# Designing a nanobody against Gp53

The target is Gp53, with the sequence: MTTIDITTLTTIERSIILYAESCSVDYGGLLEGMRMNDDDLTALRKFQDAGLLSFGRIPAKLLGPLSDFGRKPTYWITFTDDAWQLAHALRRQRAARGSASRTKVDEVLAEREAA

The starting nanobody, numbered sequentially like the target, is: EVQLVESGGGLVQAGGSLRLSCAASGFTSSGPYDYWYRQAPGKQRVVVASISSGGSARYSNSVKGRFTISRDNAKNTVYLQMNSLKPEDTAVYYCARFEPTPEEPELHWGQGTQVTVSS

Computed backbone of the complex, before any changes:
């Protein structure tokens, strides 16, 4: 990590980078704007300005074609290798802190799935 | 230059099966999102199946249980296995791949392959 120290990331920044990683793995880098607020977008912009990722709004003409039965993505994202390493470092840090951290992650994921 | 090339369409009787292939070339993304769409005569083009790079697949209600989308990453090819075909499945089938770029996100389309299901 050459530009972002993981010890300085806020809870919002940690959460959004892991959400974006999940979307990059499972959904081709397509993010649902309904699940993100202005603080989440500010965090993504910070990561983009640091050169870790690129993201943007999906053009209106592509919103229909890119919709996936029950998902309505409105943003796209592309990770660099450094962003992948940041996400992996966050997972290693949580594993070192024990089961309480894993329980919190499970709760966040369950809440996003229920929304 | 990126390309998507569909094959495997044709004429089949109701109850039959077809396997469509979509060969991709020229793409540099390691995590694409791929789709199958169809356009029946006089209708809008609609998505029938999608698959992520991680293998998560989704289907429209009209094809769920009969169609299976899959990928072979080594061949850079996406498949649509269509079983229990009905006359209502008659359409031009298109594959598509979403490739976001730093400058502009792009959805790439193949030229389409005709599937005709006779009763």
């Amino acid at each position: 990590m050459t530009t972002i120290d993981i010890t300085t990331l806020t809870t919002i920044e940690r959460s959004i980078i892991l959400y974006a990683e999940s979307c990059s793995v499972d959904y081709g880098g397509l993010l649902e704007g309904m699940r993100m607020n202005d603080d989440d977008l500010t965090a993504l912009r910070k990561f983009q300005d640091a050169g870790l990722l690129s993201f943007g709004r999906i053009p209106a003409k592509l919103l229909g074609p890119l919709s996936d039965f029950g998902r309505k993505p409105t943003y796209w994202i592309t990770f660099t290798d450094d962003a992948w390493q940041l996400a992996h470092a966050l997972r290693r840090q949580r594993a070192a802190r024990g089961s309480a951290s894993r329980t919190k992650v499970d709760e966040v994921l369950a809440e996003r799935e229920a929304a | 230059e990126v390309q998507l090339v569909e094959s495997g369409g044709g004429l089949v009787q109701a109850g039959g099966s077809l396997r469509l292939s979509c060969a991709a070339s020229g793409f540099t993304s390691s995590g694409p999102y791929d789709y199958w769409y169809r356009q029946a005569p006089g209708k809008q083009r609609v998505v029938v199946a999608s698959i992520s790079s991680g293998g998560s697949a989704r289907y429209s209600n009209s094809v769920k249980g009969r169609f299976t989308i899959s990928r072979d990453n080594a061949k850079n090819t996406v498949y649509l296995q269509m079983n229990s075909l009905k006359p209502e499945d008659t359409a031009v089938y298109y594959c598509a791949r979403f490739e976001p770029t730093p400058e502009e996100p792009e959805l790439h389309w193949g030229q389409g392959t005709q599937v005709t299901v006779s009763s």

Every structure and binding effect described here is a computational prediction, not a measurement.

## Variant 1

R58->L leaves predicted affinity about the same. In the binder's CDR2 loop, arginine hydrogen-bonds to target Y27 and rests against D68 and F69. Leucine keeps only the F69 contact, so the polar interaction appears dispensable. The starting design remains the baseline.

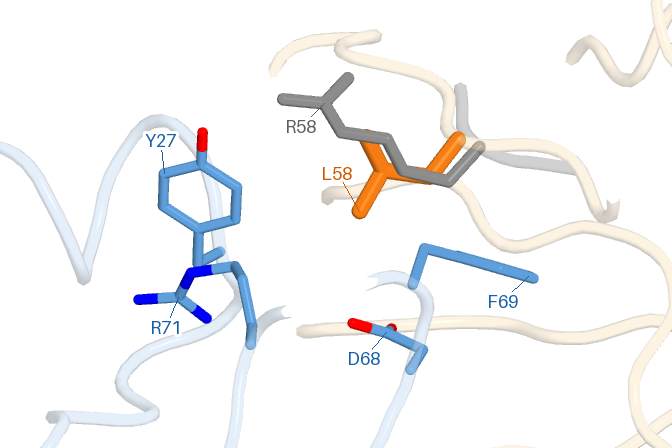
R58->L near target Y27, D68 and F69, with the old side chain gray, the new one orange and the target blue. In every panel, a dashed line is a polar contact in that particular model; some don't hold up in repeat predictions, and the text doesn't count them.

## Variant 2

S52->T/R58->L/L107->H is expected to hurt. In the baseline, binder S52 hydrogen-bonds to the backbone of target D26, and L107 in CDR3 lies against target P65 and L66. The variant cannot be placed reliably. Since R58->L alone is neutral, suspicion falls on the other replacements or the combination.

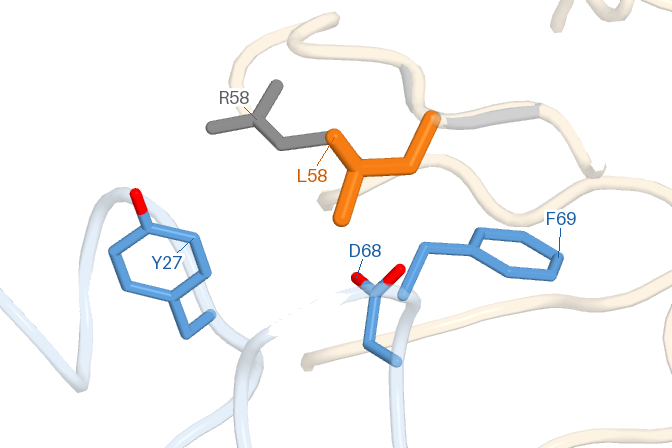
R58->L overlaid on the earlier pose, beside target Y27, D68 and F69.

## Variant 3

Y33->N/Y35->V/F98->L is strongly disfavored by the calculation. These aromatic residues of CDR1 and CDR3 together cover target Y27, G28, L30, L66 and W76. Smaller side chains probably leave this largely nonpolar surface poorly filled, though their contacts are uncertain.

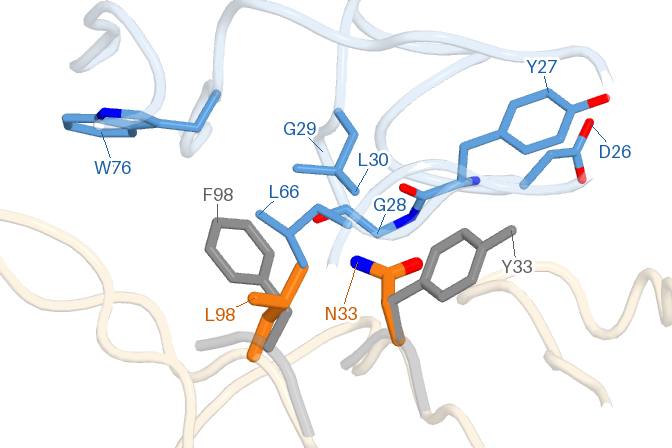
Y33->N/F98->L overlaid on the earlier pose, with target Y27, L30, L66 and W76.

## Variant 4

With Y33->F/S56->A/L107->Y, predicted affinity decreases. Phenylalanine lacks the hydroxyl that bonds to target D68, alanine replaces a serine grazing target D26, and tyrosine adds bulk where leucine meets target P65 and L66. No dependable binding geometry emerges, and the cause stays unresolved.

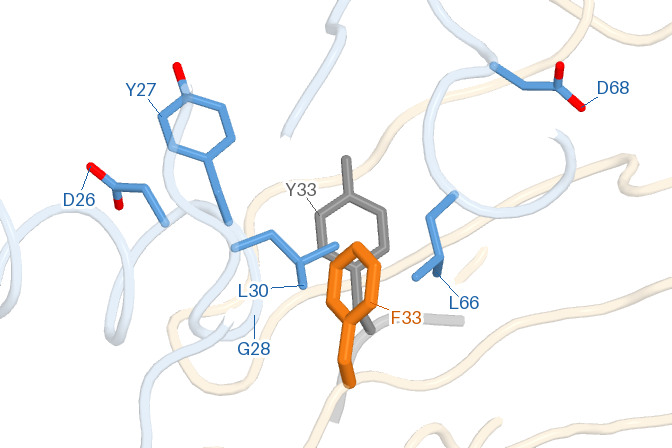
Y33->F near target Y27, G28 and D68.

## Variant 5

Y33->T makes little difference to predicted binding and is not kept. Threonine only brushes target G28, giving up tyrosine's contact with target Y27 and its hydrogen bond to D68. Neither the ring nor that bond seems essential.

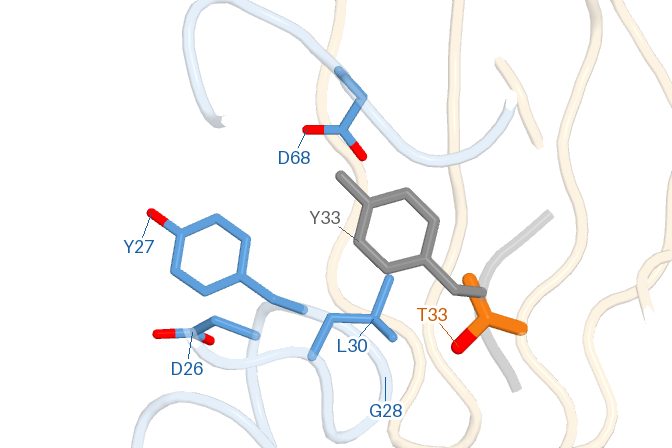
Y33->T beside target Y27, G28 and D68.

## Variant 6

S52->D/R58->H/P105->M/L107->W is expected to be a much weaker binder, and its placement is uncertain. Aspartate may be repelled by target D26. In CDR3, the larger side chains may fit poorly where proline meets target P59 and W76 and leucine meets target P65 and L66.

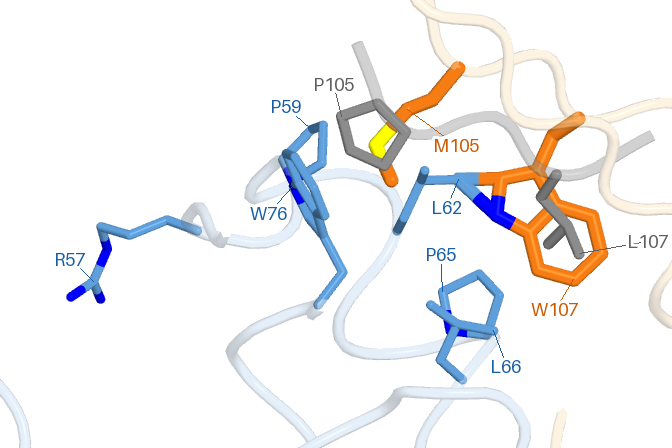
P105->M/L107->W among target P59, P65, L66 and W76.

## Variant 7

Y35->F/S50->G/L107->Q is far less likely to bind, by the model. It removes the hydroxyl that bonds to the backbone of target L66, trims a serine near target D68 and F69, and turns a hydrophobic contact residue polar. Weaker anchoring around target P65 and L66 is plausible, but there is no trustworthy structure to confirm it.

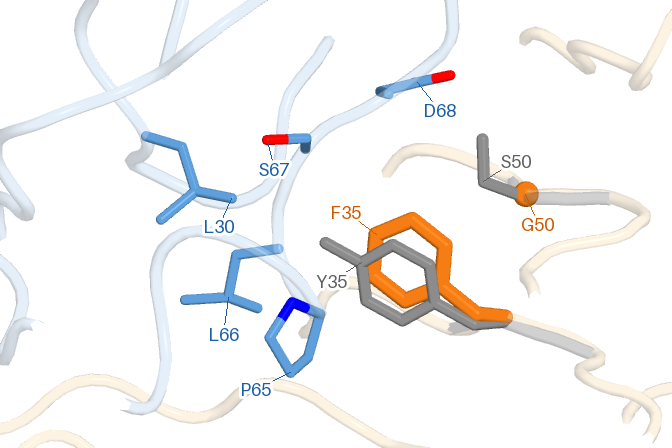
Y35->F/S50->G overlaid on the earlier pose, near target P65, L66 and D68.

## Variant 8

R58->K is roughly neutral in the calculation, so the baseline stands. Lysine lies against target Y27 and F69 without arginine's hydrogen bond. Arginine, leucine and lysine all reach F69, suggesting that a stretch of hydrocarbon suffices here.

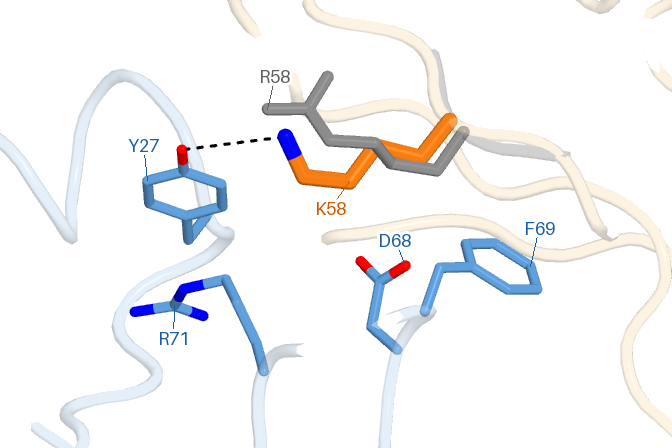
R58->K beside target Y27 and F69.

## Variant 9

With S30->D, predicted affinity increases, and this variant becomes the baseline. Neither serine nor aspartate at this CDR1 position touches the target consistently, so direct contacts do not explain the gain.

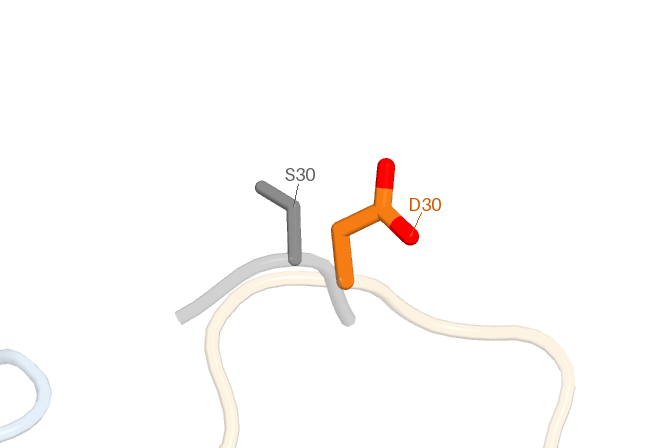
S30->D, with no target residue close enough to draw.

## Variant 10

G31->S/S52->H/T101->K is disfavored by the calculation. Binder S52 sits against target D26 and, in this baseline, bonds to the backbone of V25. Histidine bonds to the backbone of target S24 instead, perhaps because it is too large for serine's niche. Contacts at binder positions 31 and 101 stay absent or marginal.

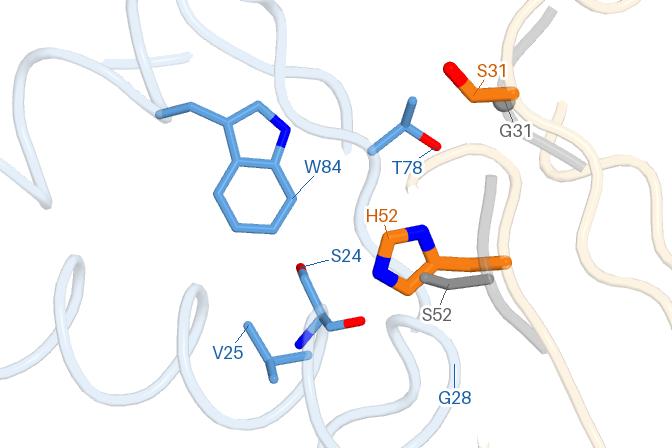
S52->H/G31->S near target S24, V25 and G28, with the old binder overlaid on the new pose.

## Variant 11

S50->F/P100->R/P105->V is expected to be a weaker binder. Phenylalanine spreads across target D26, Y27, G28 and F69, while binder V47 loses touch with target D68. Arginine trades proline's packing against target W76 for a hydrogen bond to the I77 backbone, and valine keeps the contacts with target P59 and W76. Losing the prolines may loosen CDR3, though no replacement is tested alone.

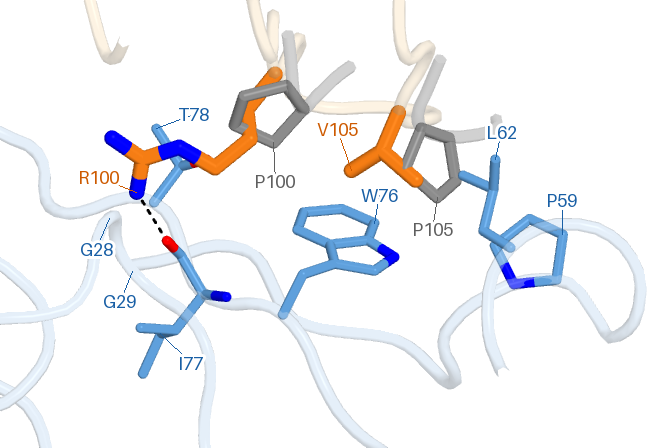
P105->V/P100->R near target P59, W76 and I77.

## Variant 12

E104->G is expected to hurt. Glycine removes a salt bridge from CDR3 to target K61. Elsewhere, binder S52 and S56 lose their hydrogen bonds to target V25 and D26, and binder L107 leaves target L66. The cost may therefore extend beyond the charge pair.

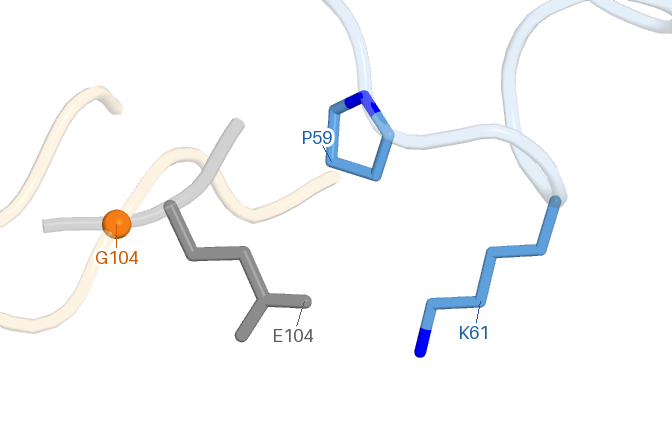
E104->G beside target P59 and K61.

## Variant 13

G31->I/P32->Y/S56->T/E104->G is favored by the calculation, and all four replacements enter the baseline. Where glycine offers no lasting contact, isoleucine nestles against target S24, G28 and W84. Binder Y32 and T56 only skim the target, and the salt bridge to target K61 is gone. Binder Y33 gains hydrogen bonds to target D68 and R71, and binder G54 gains one to the backbone of target V25.

Because E104->G alone is unfavorable, the other replacements apparently compensate. The new hydrophobic packing is a plausible contributor, but it is not isolated.

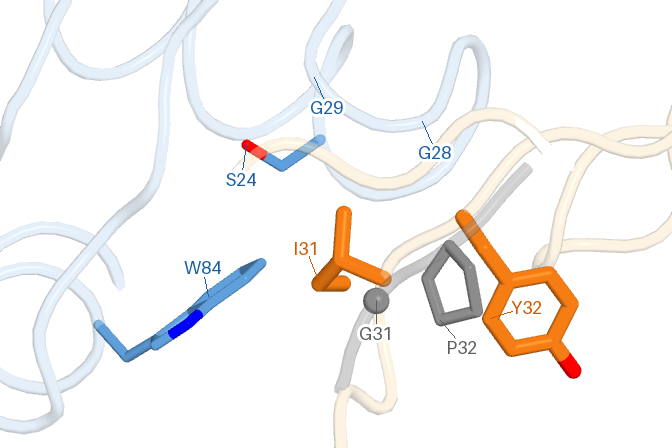
G31->I/P32->Y near target S24, G28 and W84.

## Variant 14

S29->G/Y33->I/S53->V is expected to help and is carried forward. Isoleucine keeps the packing against target Y27 and G28 without tyrosine's hydrogen bonds, valine settles onto target V25, and glycine makes no regular contact. Binder D30 now bonds to target W84, binder I31 reaches target T78, and binder R58 no longer sits close to the like-charged target R71. Better nonpolar fit and less repulsion may both contribute.

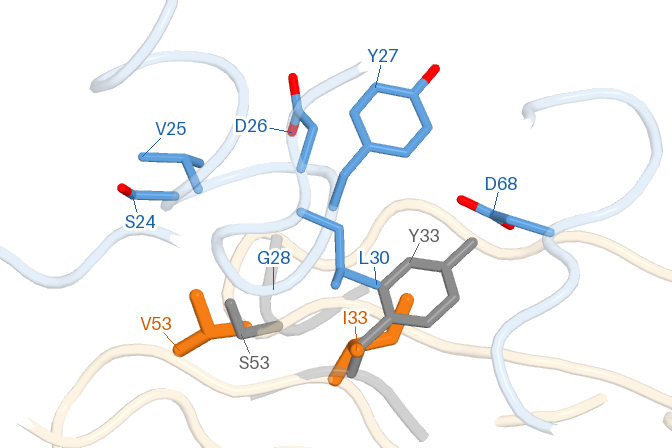
Y33->I/S53->V near target V25, Y27 and G28.

## Variant 15

A57->T leaves predicted affinity essentially unchanged and is not adopted. Neither side chain at this CDR2 position engages the target. Binder S50 and T56 gain packing against target F69 and D26, respectively, without evident benefit.

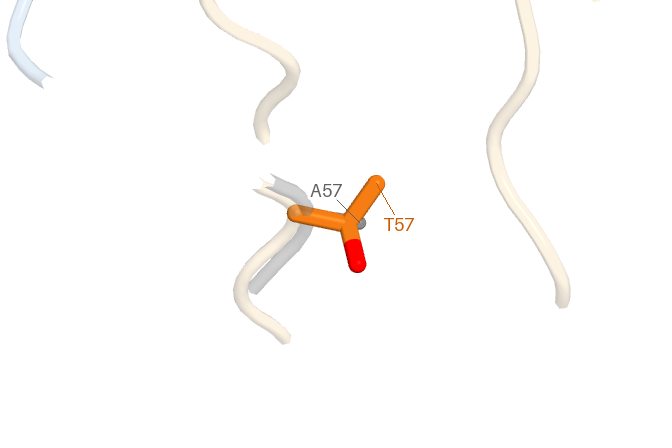
A57->T, with no target residue within drawing range.

## Variant 16

With S50->N/T56->V/P100->E, predicted affinity decreases sharply. Asparagine gains a hydrogen bond to target D68, but valine cannot keep threonine's bond to target D26. Glutamate touches only W76 of the target's W76–T78 stretch, all of which proline covers. Binder I31 and P102 also lose target T78, binder D30 loses its bond to target W84, and binder R58 again approaches target R71. The new bond apparently cannot offset such widespread disruption.

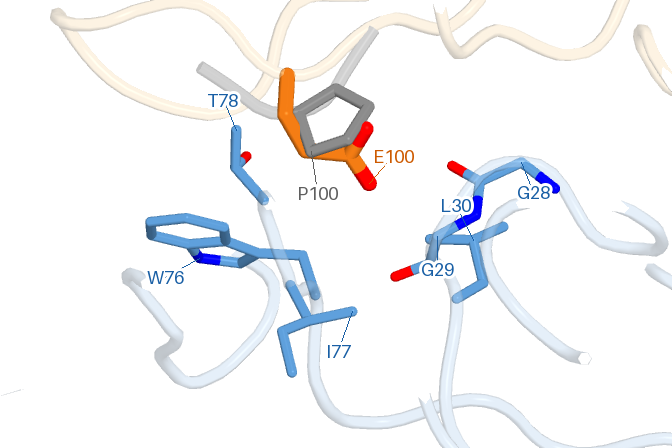
P100->E beside target W76, I77 and T78.

## Variant 17

Y32->N/G54->S/E106->T is much less likely to bind, by the model. Serine loses glycine's backbone-to-backbone hydrogen bond with target V25, possibly because the loop needs a shape that glycine adopts more easily. Binder positions 32 and 106 have little or no contact either way, yet CDR1 also loosens: D30 loses its bond to target W84, and I31 slips off target S24 and T78.

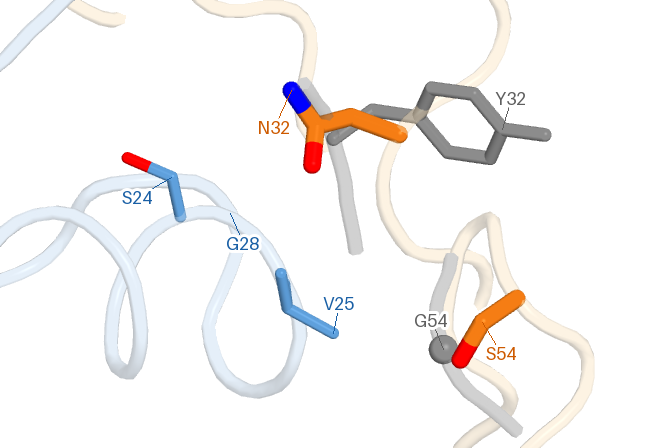
G54->S/Y32->N near target S24, V25 and G28.

## Variant 18

Y59->R/P100->L/P105->Q/L107->I is expected to hurt badly. Binder position 59 stays at the fringe of target F69, while the CDR3 contacts shift. Leucine swaps target I77 for G29, glutamine gives up target P59 and L62, and isoleucine loses target P65. The bond from binder D30 to target W84 also disappears. A poorer fit to this hydrophobic surface is a likely explanation.

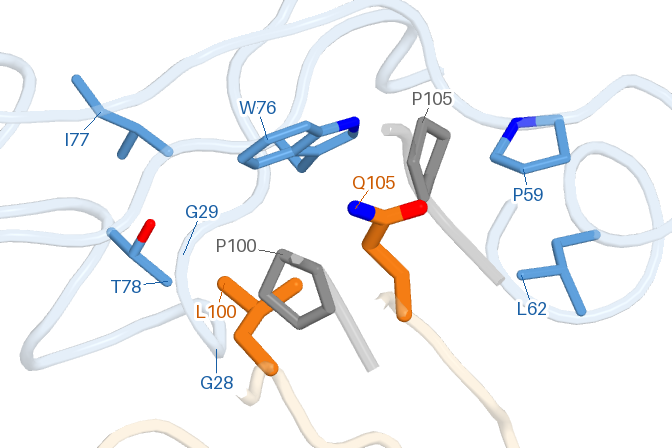
P100->L/P105->Q among target P59, L62, W76 and T78.

## What Gp53 wants from a binder

The best design is variant 14: EVQLVESGGGLVQAGGSLRLSCAASGFTGDIYIDYWYRQAPGKQRVVVASISVGGTARYSNSVKGRFTISRDNAKNTVYLQMNSLKPEDTAVYYCARFEPTPEGPELHWGQGTQVTVSS

It carries S29->G/S30->D/G31->I/P32->Y/Y33->I/S53->V/S56->T/E104->G and is predicted to be a far better binder than the start, with moderate confidence in the modelled interface.

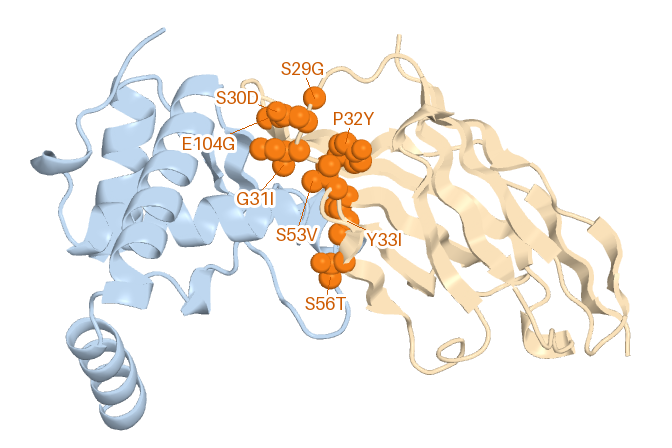
The final complex, with the target pale blue, the binder pale orange and side chains that differ from the start as orange spheres.

The predictions favor hydrophobic coverage of the target's S24–L30 segment. Branched side chains at binder positions 31, 33 and 53 supply it alongside F98, although those replacements arrive in groups. Next to them, binder D30 hydrogen-bonds to target W84.

In CDR2, the favored designs keep small hydrogen-bonding residues: S52 and G54 for the backbone of target V25, and serine or threonine at 56 for target D26. In CDR3, they keep P100 and P105 around target W76, and L107 against target L62 and P65. Binder Y35 and Y37 add aromatic contacts with target L66 and P65. Binder V47 and R58 cover target F69, with leucine or lysine tolerated at 58 in the starting design.

The calculation disfavors combinations that replace P100, P105 or L107, enlarge positions 52 or 54, or strip several aromatic rings at once, as well as E104->G on its own. Overall, it appears to reward a close nonpolar fit with intact backbone hydrogen bonds more reliably than extra polar side-chain contacts.